Tuning an antibody against ribosomal protein uL23

The target is large ribosomal subunit protein uL23 from Pseudomonadota: MKQERLLQILLEPVVTEKSTYVAEAGNQAVFKVCRDATKSEIKAAVESLFSVRVLDVNVVNLKGKMKRHGRFYGRRNGSRKAYVRLSEDSRIELSVNP

The starting antibody Fv, with VH and VL each numbered sequentially: VH: QVQLQQSDAELVKPGASVKISCKASGYTFSEYQLHWAKQKPEQGLEWIGYILPKFGALKYNEKFKGKATLTADKSSSTAYMQLNSLTSEDSAVYFCKREPPSHWGQGTTLTVSS VL: DIQMTQSPASLSVSVGETVTITCRASENIDNLLAWYQQKQGKSPQLLVYAASNLADGVPSRFSGSGSGTQYSLKINSLQSEDFGSYYCQHTYRPPWTFGGGTRLEIK

Predicted starting complex, target first:
Amino acid sequence: MKQERLLQILLEPVVTEKSTYVAEAGNQAVFKVCRDATKSEIKAAVESLFSVRVLDVNVVNLKGKMKRHGRFYGRRNGSRKAYVRLSEDSRIELSVNP
Amino acid sequence: QVQLQQSDAELVKPGASVKISCKASGYTFSEYQLHWAKQKPEQGLEWIGYILPKFGALKYNEKFKGKATLTADKSSSTAYMQLNSLTSEDSAVYFCKREPPSHWGQGTTLTVSS
Amino acid sequence: DIQMTQSPASLSVSVGETVTITCRASENIDNLLAWYQQKQGKSPQLLVYAASNLADGVPSRFSGSGSGTQYSLKINSLQSEDFGSYYCQHTYRPPWTFGGGTRLEIK
């Protein structure tokens, strides 16, 4: 995978009560990823950028919500999230507010 | 041409703190890991840690926790390493480097002398 | 911590000779090893990454090899600009330790 592509895969970390729980319970991290990212690309990007070992990747596609703009409706773009499980000797530490 | 320009050499007293800077150019600063390493004469190189500015991700060598603090300012494309409670053992040349691929700054010499 | 044992510590050789420098890791590092060259008074520069991949602009007389715990840097037909110090570093798991270095001097 080319370096340019690798840098485009991960968009931002997802930090919620749920994602914090899975990080502590199962050594997982959650990221928003680009819409066309494959599991193998996500694994490679996380391993490269955070210098960790990835055991498993699960992805979820979320549809955008319908929004009203005046008298008209439009659909917002959806999002793609990745749940990334790390090896026991790997951790991703983020600052309080990345 | 990736360039990492480090701050000038420092001469400081024991017990003080120092903040070494590393200004990046020629690439998108926030997208790459920025590492720090220590080199003492005849003792080789030691890895200190890295910061990944895009996500605020940090990793430290356990040996340097409490000694070194890594930060980054994305708006100025500058990484910083603060060293606390300085002793003569902290006298060394300190390098920043981008990964990947590895590109090194020119080094900053720190001398801790009473 | 993974310890890197680099040998030899120093080596005196002539231009045109072939040199091999070795690094042994205290445990398997899965080819996650880099080689650096450092000229006196300068910063290190990357030669090889992932054990065997040459960095951009590095002459083909340099090659890296190895697997598991044993790795080597080979310099064929040494040139005058190749003298200096050489370091390995693993990137398998933190801390990413360096080898002790090899000083390569002209005979």

All structures and binding changes here are computed predictions, not measurements.

1. If we make VH Y32→F, do we lose predicted affinity? Result: No, it stays about the same. In CDR-H1, tyrosine rests against target L7, whereas phenylalanine only grazes target Q3. Meanwhile, VH K54 gains a hydrogen bond to the target's L7 backbone. The hydroxyl seems dispensable, but removing it brings no advantage, so Y32 stays.

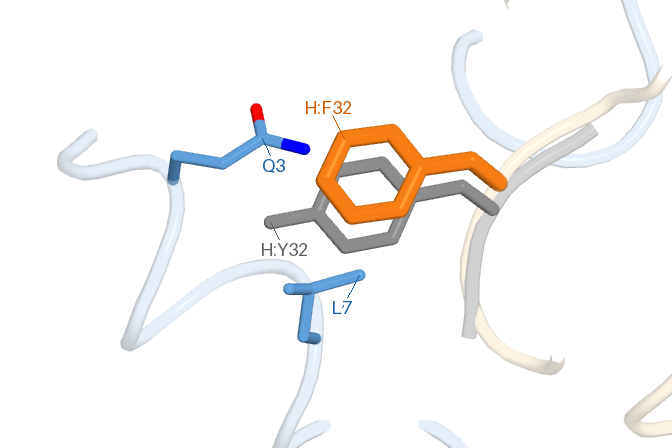
VH Y32→F beside target Q3 and L7, with the old side chain gray, the new one orange and target residues blue. Throughout, dashed lines are the polar contacts of just the one model drawn; the discussion ignores those that don't recur across predictions.

2. What is the predicted effect of VH L52→F on binding? Result: Positive. Both side chains at this CDR-H2 position lie against the target's helical L49 and F50, and the ring may fill that greasy patch better. Nearby, VH E31 and Y32 engage target Q3, while VH Q33 and Y50 each give up a hydrogen bond. F52 enters the working design.

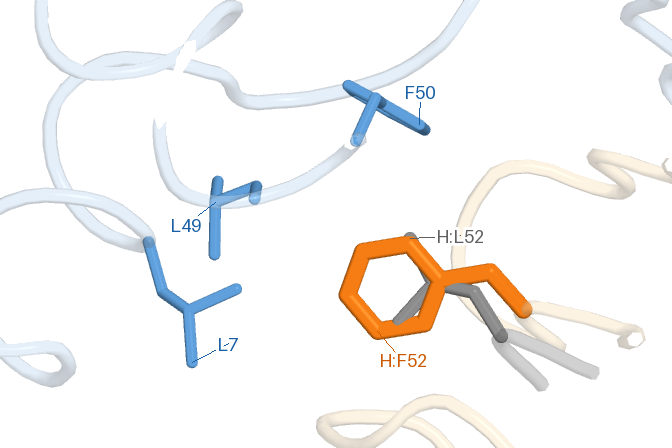
VH L52→F with target L7, L49 and F50.

3. Is predicted binding lower or higher after VH P53→S? Result: Much lower. The proline only brushes target P98, yet with serine the model cannot place the antibody reliably. So small a contact hardly explains the loss; proline's rigidity may support CDR-H2 in this version of the antibody. P53 stays.

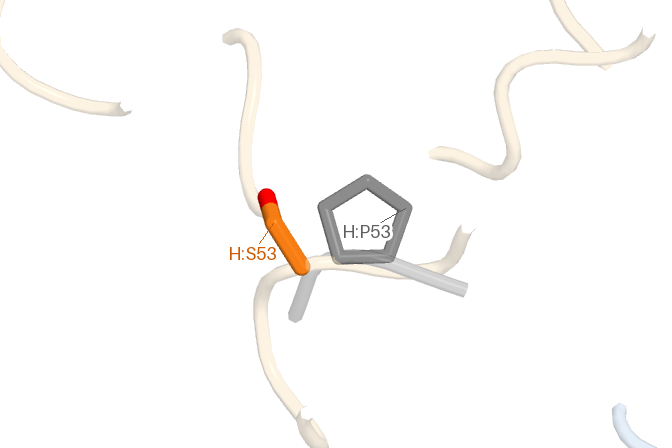
VH P53→S, with no target residue near enough to draw.

4. Does VH I51→V retain, exceed or fall short of the working design's predicted binding? Result: It retains it. Isoleucine touches target P98, which the shorter valine does not steadily reach, and VH K54 loses its hydrogen bond to the target's L10 backbone. Neither contact appears essential. The working design keeps I51.

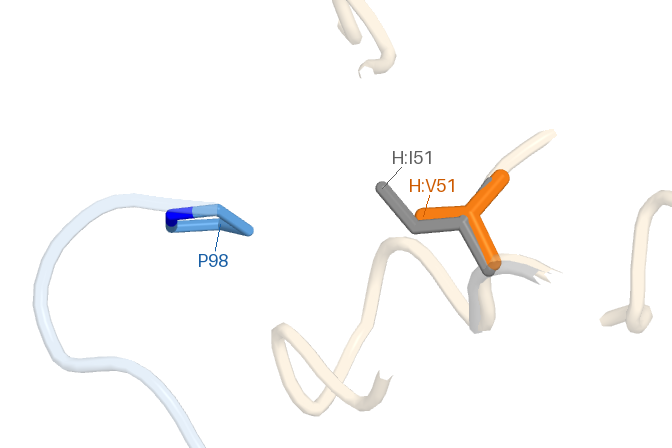
VH I51→V beside target P98.

5. Does VL P94→T leave the target bound more firmly in the model? Result: Yes, much more firmly. This CDR-L3 proline has no lasting contact, but threonine forms a backbone-to-backbone hydrogen bond with target S51. Unlike proline, it has a backbone NH to donate, which may explain the gain. VH K59 also picks up a salt bridge to target E93, and the VL Y92 backbone bonds to target R53, although VH K54 loses its bonds to the target backbone. T94 is carried forward.

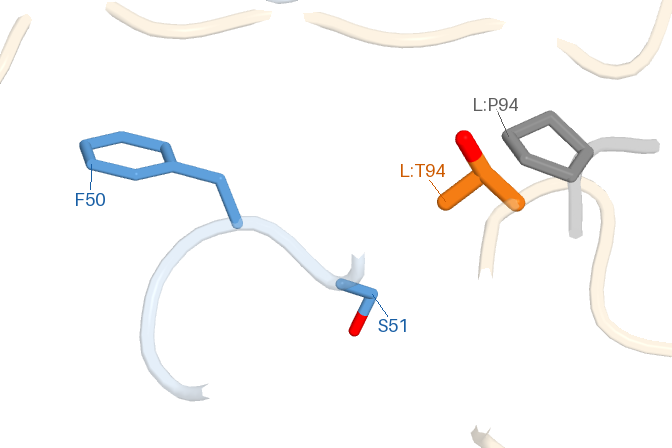
VL P94→T with target F50 and S51.

6. If we make VL R93→K, do we lose predicted affinity? Result: Yes, it falls sharply. This CDR-L3 arginine lies against target D89 and forms a salt bridge with it. Lysine keeps the charge, yet yields no dependable complex. Positive charge alone evidently does not suffice here, and R93 stays.

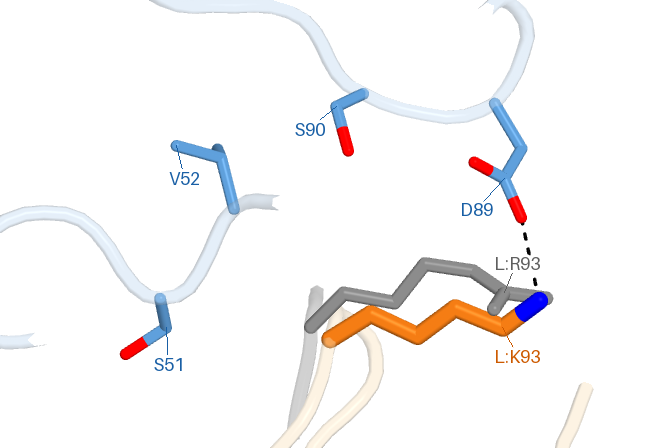
VL R93→K with target S51, V52, D89 and S90.

7. How does VH Y32→W affect predicted binding? Result: Negative, and strongly so. Tyrosine now sits against target Q3, and with tryptophan the binding arrangement becomes uncertain. Since phenylalanine was tolerated earlier, the site may have room for one ring but not a fused pair. We keep Y32.

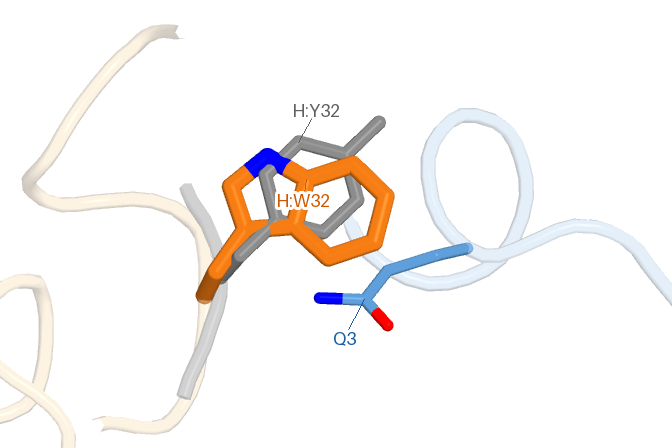
VH Y32→W beside target Q3.

8. Is predicted binding lower or higher after VL L32→V? Result: Far lower. This CDR-L1 leucine makes only glancing contact with target R53, but the valine variant has no convincing fit. The contacts do not account for this; the shorter, beta-branched side chain might disturb the neighbouring loops. L32 remains.

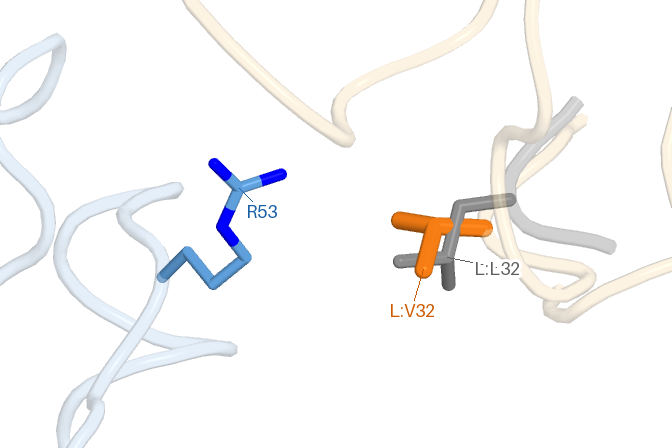
VL L32→V beside target R53.

9. Does the pair VH G56→Y and A57→P retain, exceed or fall short of the working design's predicted binding? Result: It falls well short. G56 makes a backbone-to-backbone hydrogen bond with target S95, and A57 tucks against target F50; the variant cannot be placed with confidence. Both substitutions restrict the shapes CDR-H2 can take, so either could be responsible. Neither is kept.

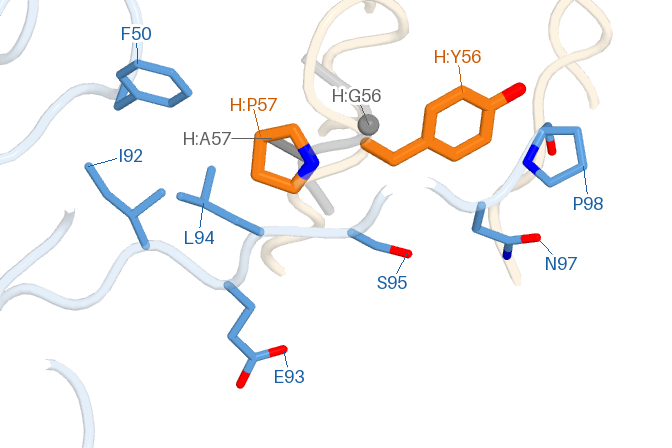
VH G56→Y and A57→P with target F50, E93, L94 and S95.

10. Do VH P53→S and K54→Y together leave the target bound more firmly in the model? Result: Yes, more firmly. Serine skims target P98, which proline no longer steadily touches. Tyrosine, like lysine, leans on target L7, and its ring may suit a leucine better. VH Y50 gains packing against target F50, VH F55 shifts from target L7 to L11, and VL W96 loses a hydrogen bond to target S51. Serine alone was very costly in trial 3, but both Y54 and VL T94 are new since then, so the credit cannot be assigned to one substitution. Both join the working design.

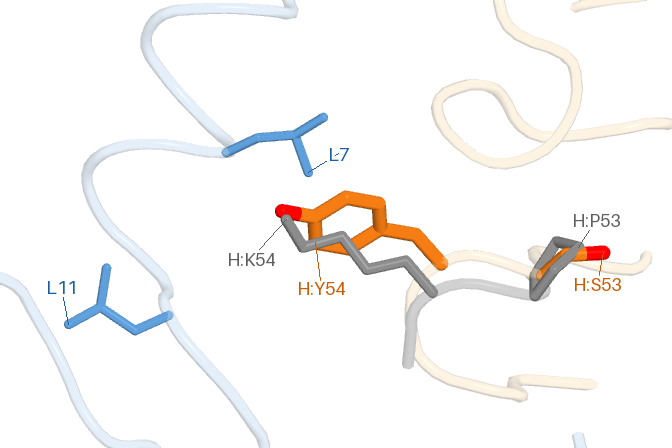
VH P53→S and K54→Y with target L7 and L11.

11. If we make VH F55→L and A57→M, do we lose predicted affinity? Result: Yes, a great deal. F55 spreads across target L10, L11, E12, P13 and F50, with A57 also against F50. After the substitutions, no reliable complex emerges. Leucine may cover too little surface, or methionine may crowd the site; this trial cannot separate them. Both are dropped.

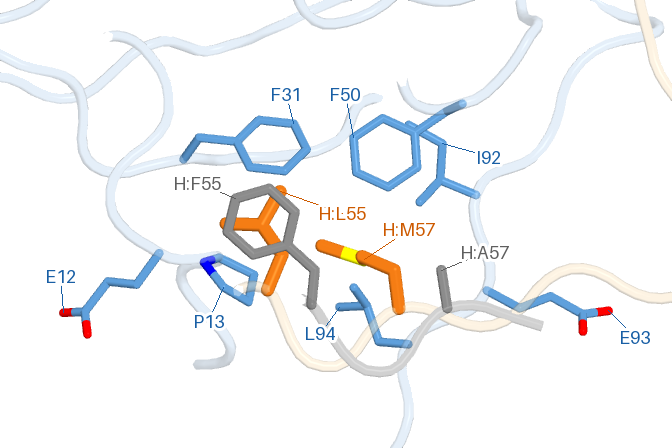
VH F55→L and A57→M with target E12, P13, F31 and F50.

12. What is the predicted effect of VL R93→L? Result: Neutral. Leucine gives up the salt bridge to target D89, keeps contact with target R53 and adds target V52. Elsewhere, VH Y50 lets go of target F50, while VH Y54 bonds to the target's L11 backbone. The salt bridge is apparently replaceable, perhaps by nonpolar packing, though why lysine fares so much worse remains unclear. With nothing gained, R93 stays.

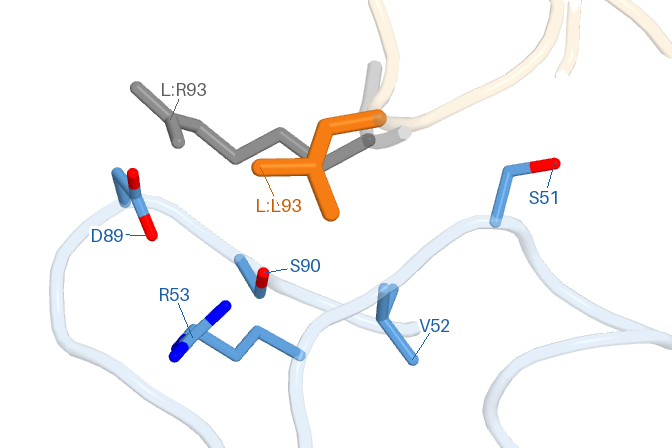
VL R93→L with target V52, R53 and D89.

13. Is predicted binding lower or higher after VH F52→W? Result: Much lower. Phenylalanine rests on target L49, and tryptophan reaches target L7 and F50 as well. However, VH Y50 loses both its packing and its hydrogen bond with target F50, and VH F55 leaves target L11 and meets F31. The bulkier ring may push the interface out of position, although trial 12 absorbed the same losses, so they cannot be the whole explanation. F52 stays.

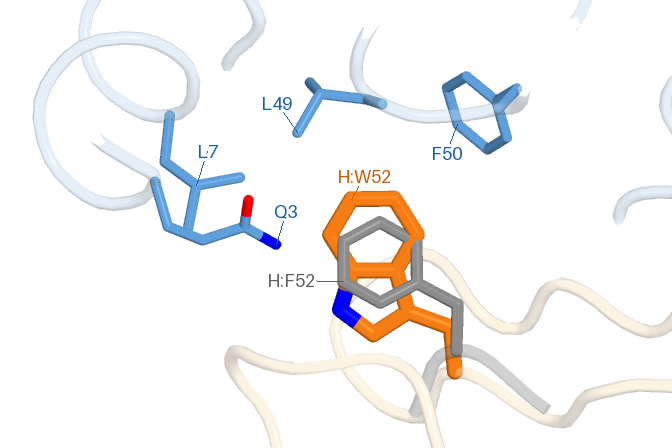
VH F52→W with target Q3, L7, L49 and F50.

14. Does VH A57→P alone retain, exceed or fall short of the working design's predicted binding? Result: It falls far short. Alanine nestles against target F50, while proline leaves the complex poorly defined. It may distort the stretch where VH G56 and L58 pair with the backbone of target S95 and E93. This substitution could therefore explain trial 9, leaving tyrosine's own effect at VH 56 unknown. We keep A57.

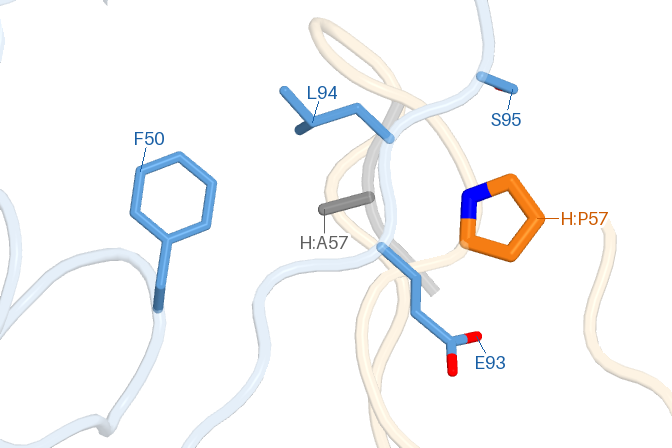
VH A57→P with target F50, E93, L94 and S95.

15. Does VH F52→D leave the target bound more firmly in the model? Result: No, far less firmly. The ring against target L49 gives way to a small, charged side chain, and no trustworthy arrangement is found. Burying a carboxylate against nonpolar residues probably costs too much. F52 stays.

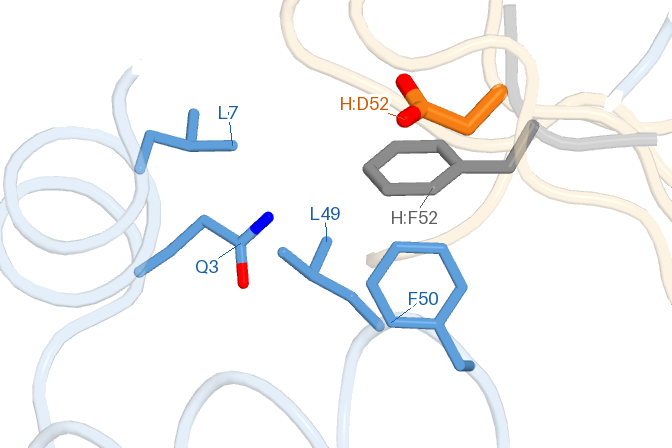
VH F52→D with target Q3, L7, L49 and F50.

The best design is the one from trial 10, carrying VH L52→F, P53→S and K54→Y plus VL P94→T. It is predicted to bind far better than the start, with a confidently modelled interface.

Its sequence is: VH: QVQLQQSDAELVKPGASVKISCKASGYTFSEYQLHWAKQKPEQGLEWIGYIFSYFGALKYNEKFKGKATLTADKSSSTAYMQLNSLTSEDSAVYFCKREPPSHWGQGTTLTVSS VL: DIQMTQSPASLSVSVGETVTITCRASENIDNLLAWYQQKQGKSPQLLVYAASNLADGVPSRFSGSGSGTQYSLKINSLQSEDFGSYYCQHTYRTPWTFGGGTRLEIK

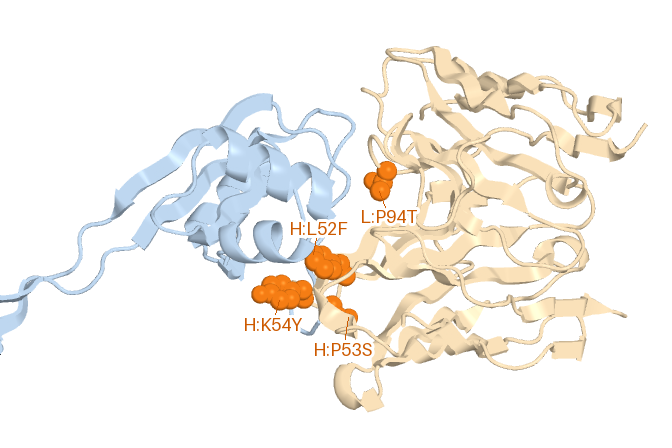
The whole final complex, with the target pale blue, the antibody pale orange and side chains that differ from the start as orange spheres.

So what does uL23 want from a binder? The predictions favor nonpolar cover for target L7, L49 and F50 and the L10 to P13 stretch, supplied mostly by CDR-H2. Phenylalanine is the best fit tried at VH 52, alongside aromatics at VH 50, 54 and 55 and a small alanine at VH 57. Tyrosine at VH 54 is supported only in combination with S53. A single aromatic ring suits VH 32, near target Q3.

They also favor backbone pairing: VH G56 with target S95, VH L58 with target E93, and VL T94 with target S51. VH K59 adds a salt bridge to target E93, while VL 93 accepts either arginine, facing target D89, or leucine, against target V52.

The substitutions they disfavor are tryptophan at VH 32 or 52, aspartate at VH 52, proline at VH 57 or VL 94, lysine at VL 93, valine at VL 32, and the combination of VH L55 and M57.